# Tuning a minibinder against an acyl-CoA thioesterase

The binder covers the exposed edge of a β-sheet on an acyl-CoA thioesterase from an Actinomycetota bacterium, together with a neighbouring helix and several loops. The binder's first strand pairs with that edge, while its helix lies against a partly hydrophobic patch flanked by arginines.

Target sequence: MVVVPVYRRFSDLDPLGHVNNVVYHDYLQEARVVQMNDIGSIVNAEFAQIVVKQEIHHIKPLSYSREPIMIEVSLTSLTRATYTLAYRVFDETGELVAEATSQLAVVDPSSGRPIRIPEVIAERLKGPA

Starting 63-residue binder: GEDERTVYVFGIEVFAEDGSLKMVNKFLPYKVGDEFEPYYNATEESLALLKRYIKEIEELENQ

The predicted pose of the binder on its target:
Amino acid sequence: MVVVPVYRRFSDLDPLGHVNNVVYHDYLQEARVVQMNDIGSIVNAEFAQIVVKQEIHHIKPLSYSREPIMIEVSLTSLTRATYTLAYRVFDETGELVAEATSQLAVVDPSSGRPIRIPEVIAERLKGPA
Amino acid sequence: GEDERTVYVFGIEVFAEDGSLKMVNKFLPYKVGDEFEPYYNATEESLALLKRYIKEIEELENQ
């Protein structure tokens, strides 16, 4: 499990003063970028992946604060072709505001096609960051 | 609570060897229910790419 602080921007808010629901997907991406920060070094090359499906259950609205939200990222499934991440999103008071999942596949950067998840990647996903 | 919905995002993330994010593309709108919502510009080409990826992933799973 990796815990990632993510900062809201004032421009993330809708006219009602809440973070626009679609922006949450960008926060999850930021958390994945932090989780995968060493991946190119591990594979000694470019690393490419696709988000096949991402779902968010919105529990409580987010308002603006300069304090970060905290995103917990965990591996919940690993198959031959895909892996699934689960996310728990907490506001600055520690309250759960959203739960989410992403299903991801690894692609060969030269062909752009999905491949079986290499063992080195599978082991990295199972371990702590 | 607030409005709850399922959202489906399709995109590619490419990381350079040094771990920096090299490229991010969000090719397709997210889906609510059985239909795609136009959050990002969807094209005939990007929808075809998604369908191909889904099929290829299923084939890899069934090996």
């Amino acid at each position: 499990m990796v815990v990632v602080p993510v900062y809201r921007r004032f421009s993330d808010l809708d006219p009602l003063g809440h973070v626009n629901n679609v922006v949450y997907h960008d926060y999850l991406q930021e958390a994945r970028v932090v989780q995968m920060n060493d991946i190119g070094s591990i594979v000694n090359a470019e690393f490419a992946q696709i988000v096949v499906k991402q779902e968010i259950h919105h529990i409580k609205p987010l308002s603006y604060s300069r304090e970060p939200i905290m995103i917990e990222v965990s591996l919940t499934s690993l198959t031959r072709a895909t892996y699934t991440l689960a996310y728990r999103v907490f506001d600055e008071t520690g309250e759960l505001v959203a739960e989410a999942t992403s299903q991801l596949a690894v692609v060969d950067p030269s062909s752009g096609r999905p491949i079986r998840i290499p063992e080195v990647i599978a082991e990295r996903l199972k371990g702590p960051a | 609570g607030e409005d709850e919905r399922t959202v489906y995002v399709f995109g590619i993330e490419v990381f350079a060897e040094d771990g920096s994010l090299k490229m991010v593309n969000k090719f397709l709108p997210y889906k609510v229910g059985d239909e795609f919502e136009p959050y990002y510009n969807a094209t005939e080409e990007s929808l075809a790419l998604l369908k191909r990826y889904i099929k290829e992933i299923e084939e890899l799973e069934n090996q």

The structures and binding effects here may be plausible, but all are computed rather than measured. Each step mutates the running best and is compared with it.

## Step 1: E17K and K26R

Predicted binding is essentially unchanged, so neither mutation is kept. Binder loop residue 17 retains its backbone hydrogen bond to target S41 and adds a hydrogen bond to target N44. On the binder's second strand, arginine preserves lysine's salt bridge with target D26.

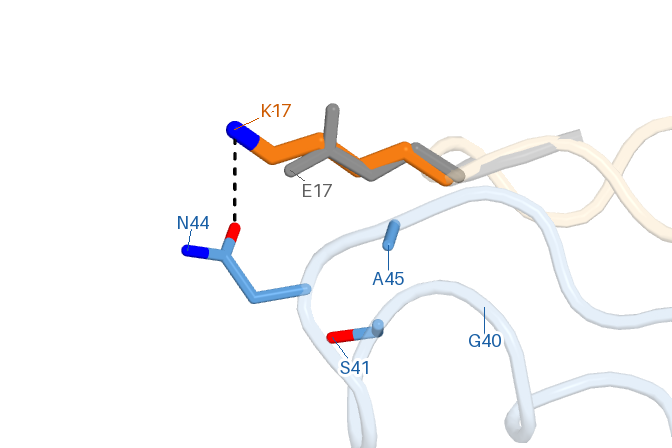
E17K near target S41, N44 and A45, with the old side chain gray, the new one orange and target residues blue. Here and below, any dashes link polar atoms that lie close in one sampled model; some don't hold up in repeat predictions, and the text doesn't count them.

## Step 2: F15Y

This first-strand mutation is predicted to be tolerated, without benefit. Both rings rest against target V33, M36, I39 and F47, and the backbone pairing with F47 survives. The added hydroxyl finds no hydrogen-bond partner on the target, and phenylalanine stays.

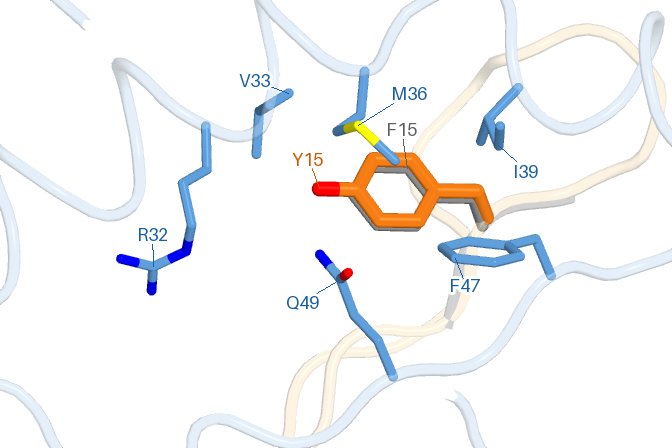
F15Y with target V33, M36, I39 and F47.

## Step 3: V9Y

Computed binding goes up, making this the running best. Valine only grazed the target from the first strand, whereas tyrosine reaches target H25, V51 and Q54. The larger ring probably fills unused space, outweighing losses that include binder Y8's backbone bond to target Q54.

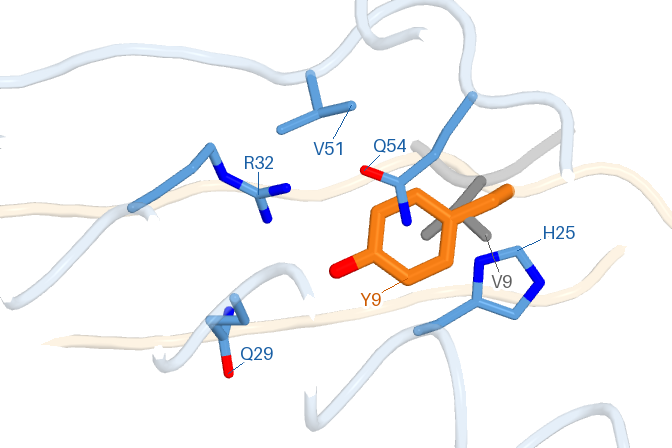
V9Y with target H25, V51 and Q54.

## Step 4: G11L

Leucine is expected to reduce affinity and is dropped. This first-strand position keeps its backbone bond to target V51 and adds side-chain contact there, but binder Y8 loses a hydrogen bond to target V52's backbone. Extra bulk may disturb how the strands sit together.

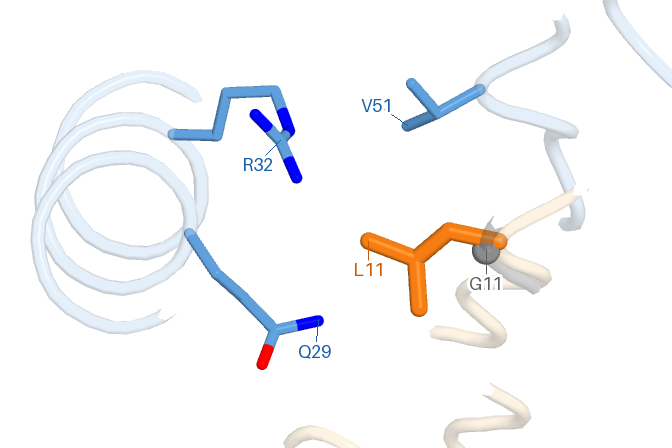
G11L with target Q29, R32 and V51.

## Step 5: G11P and L60F

The pair comes out far behind in the prediction and is discarded. Proline has no backbone NH to donate, and the bond to target V51 disappears. On the binder helix, phenylalanine keeps leucine's contacts and also reaches target R80 and R116. Broken strand pairing is the likelier culprit, though neither mutation is tested alone.

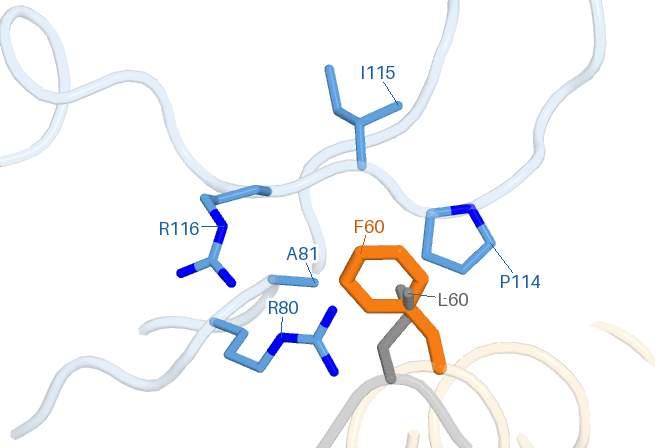
L60F with target R80, A81, P114, I115 and R116.

## Step 6: Q63E

Predicted binding holds level, and the running best stands. The binder's last residue keeps its backbone bond to target R80, while its hydrogen bond to target R116 becomes a salt bridge. Charge pairing at a presumably mobile chain end may be worth little.

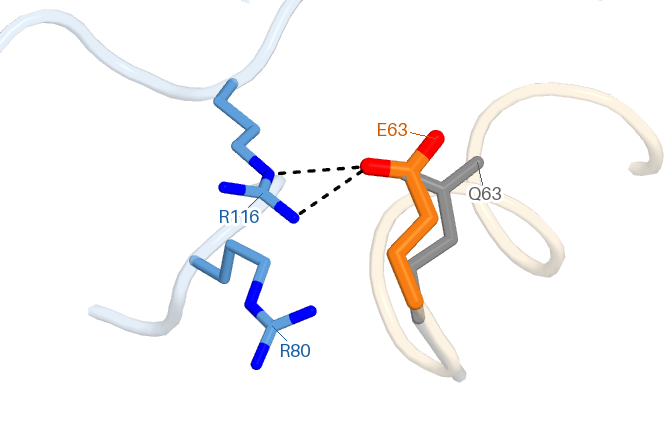
Q63E with target R80 and R116.

## Step 7: V24H

Histidine is predicted to be tolerated but no better, so it is not kept. From the second strand it touches and hydrogen-bonds to target Q29, which valine only brushed. The new bond may merely replace one to water.

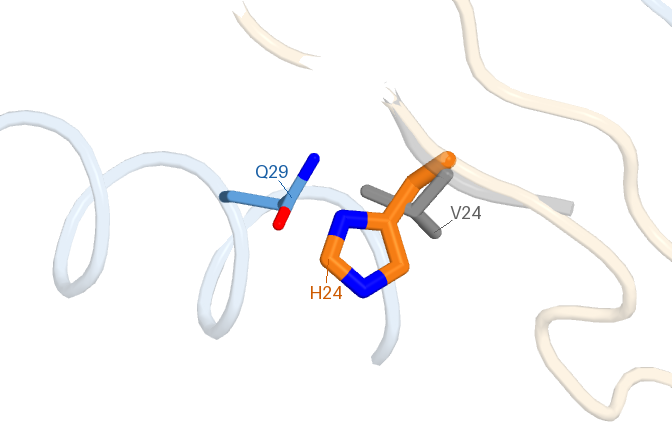
V24H beside target Q29.

## Step 8: S46H

This mutation is predicted to be advantageous and joins the running best. Neither serine nor histidine at this helix position makes lasting contact with the target, so the contacts do not explain the gain.

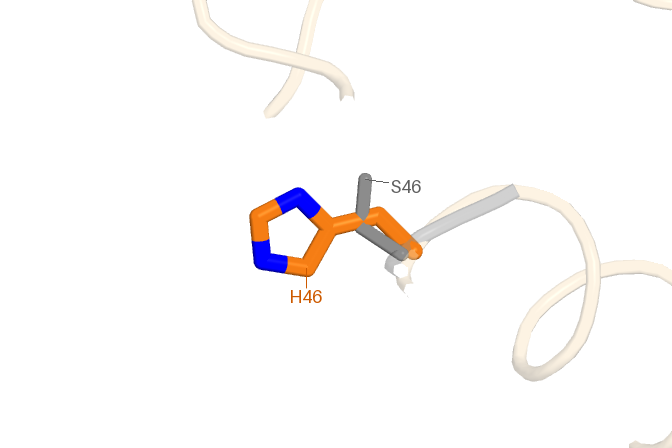
S46H, with no target residue close enough to draw.

## Step 9: G11L

With H46 in the binder, leucine again sends computed binding down, and glycine stays. The backbone bond to target V51 persists, but binder Y9 loses touch with target V51 and Q54. As in step 4, leucine seems to gain contact at a neighbour's expense.

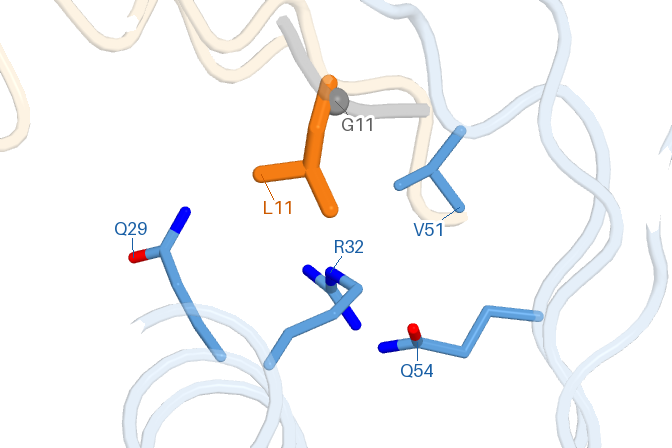
G11L with target Q29, R32, V51 and Q54.

## Step 10: V7P and L21V

Together these are expected to enhance affinity, and both are carried forward. First-strand position 7 has no stable target contact before or after, and shortening loop residue 21 loosens its contact with target V33. Meanwhile, binder E13, F15 and L50 settle against target Q29, Q49 and V52, respectively. The binder may seat better overall, but neither mutation can be credited individually.

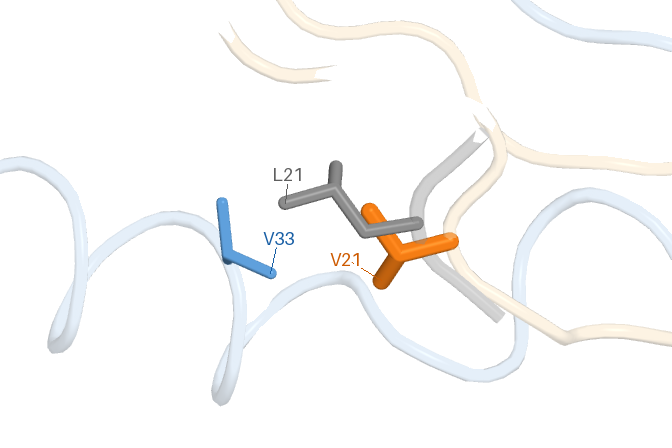
L21V beside target V33.

## Step 11: G19L and N62Q

Predicted binding is sharply reduced, and both are dropped. Leucine in the binder loop presses against target N37 and G40, where glycine hardly made contact, while helix residue 62 still only skims target R80. Binder Y9 loses a hydrogen bond to target R32 that is present in the running best, and binder F15 leaves target I39. A greasy side chain may suit this polar spot poorly, though its effect is not isolated.

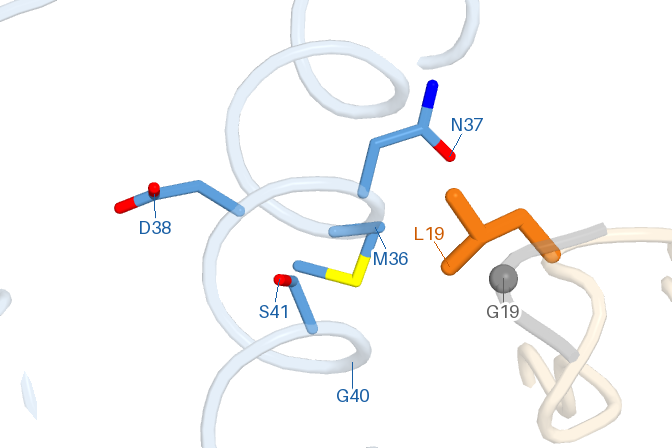
G19L with target N37, D38, G40 and S41.

## Step 12: Y9I

Isoleucine is predicted to be very damaging and is not retained. It still touches target H25 and Q54 from the first strand, but gives up tyrosine's contact with target V51 and hydrogen bond to target R32. It apparently lacks both the reach and the polar tip needed here.

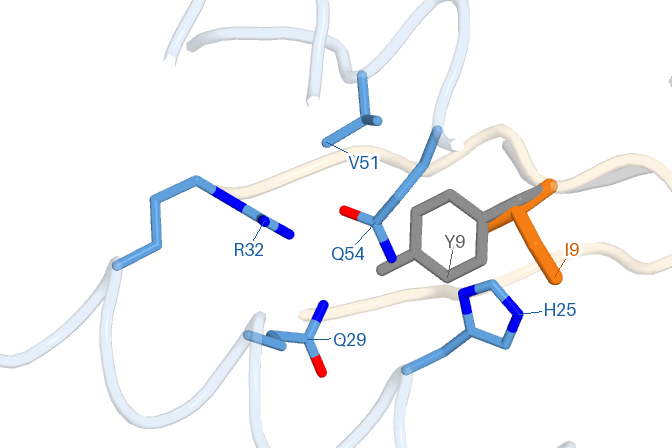
Y9I with target H25, R32, V51 and Q54.

## Step 13: Y9V

Restoring the original valine makes computed binding fall steeply, so tyrosine remains. The same interactions with target V51 and R32 vanish as with isoleucine. Along with step 3, this suggests that short, branched side chains cannot span the site.

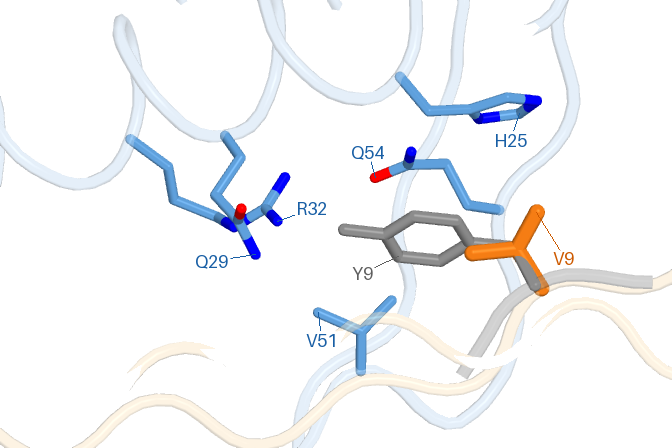
Y9V with target H25, R32, V51 and Q54.

## Step 14: F15P

Proline comes out far behind in the prediction and is discarded. The backbone bond to target F47 and most of the ring's contacts disappear, leaving this position touching target M36 and G40. Tyrosine preserved both ring and pairing, so either loss, or both, could explain the drop.

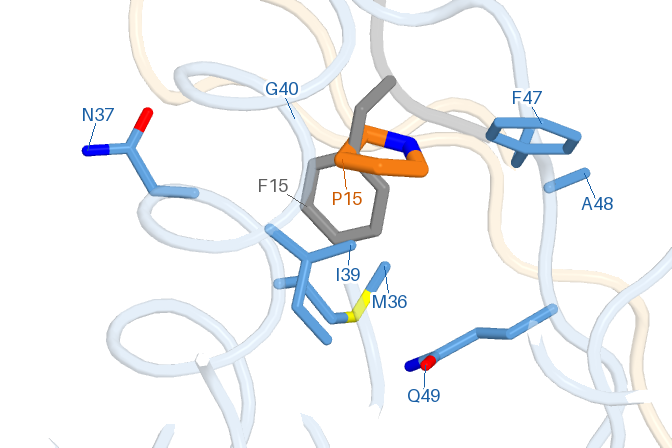
F15P with target M36, I39, G40 and F47.

## Step 15: G19N and K26A

Predicted binding hardly moves, and the running best stands. Asparagine in the binder loop hydrogen-bonds to the backbone of target I39, G40 and S41, while alanine on the second strand gives up the salt bridge to target D26. These effects may cancel, or both may be small. Position 19 can evidently accept a side chain, and a polar one may fit better than leucine.

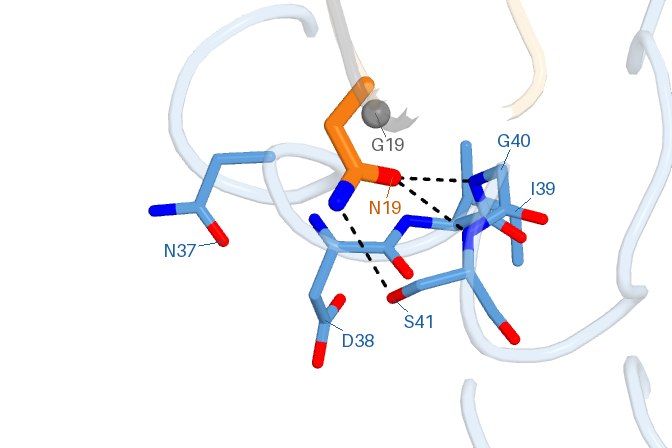
G19N with target N37, D38, I39, G40 and S41.

## Step 16: F10L and Q63E

This combination is expected to reduce affinity and is not kept. First-strand residue 10 has only marginal target contact either way. Terminal E63 keeps the backbone bond to target R80, this time without a salt bridge, and binder Y53 loses contact with target V107. Since Q63E was neutral in an earlier design, F10L is the likelier cause, perhaps through the binder's internal packing.

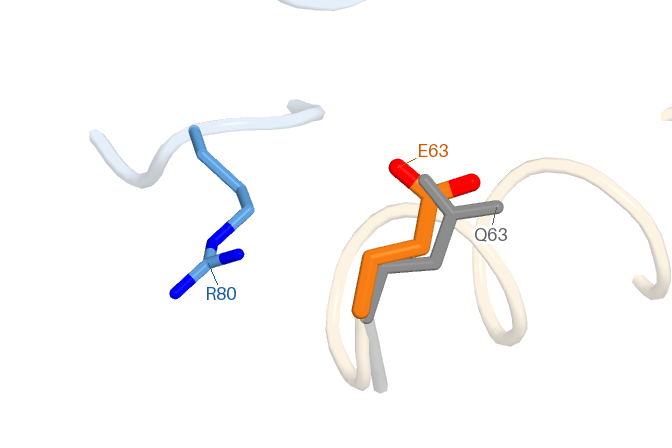
Q63E beside target R80.

## What this target wants from a binder

The best design overall comes from step 10. It carries V7P, V9Y, L21V and S46H, and its predicted binding is far better than the starting design's.

Final sequence: GEDERTPYYFGIEVFAEDGSVKMVNKFLPYKVGDEFEPYYNATEEHLALLKRYIKEIEELENQ

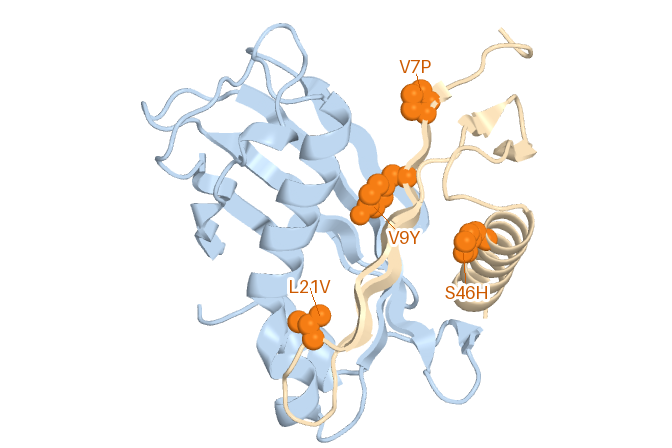
The final complex, with the target pale blue, the binder pale orange and side chains that differ from the start as orange spheres.

The predictions favor an unbroken edge strand, with binder G11, E13 and F15 pairing through their backbones with target V51, Q49 and F47. They prefer tyrosine at position 9, reaching target V51 and R32, glycine at 11, and an aromatic ring at 15 against the hydrophobic patch around target M36.

In the final model, binder E13 also forms a salt bridge with target R32. On the helix, binder Y53, I57 and L60 cover the surface around target P114, and binder E56 pairs with target R113, although none of these side chains is varied alone.

The predictions argue against short aliphatic residues at 9, leucine at 11 and proline at the paired strand positions, and more tentatively against leucine at 10 or 19. Extra polar contacts around the rim bring no clear computed gain, whereas a position away from the target, such as 46, can still matter.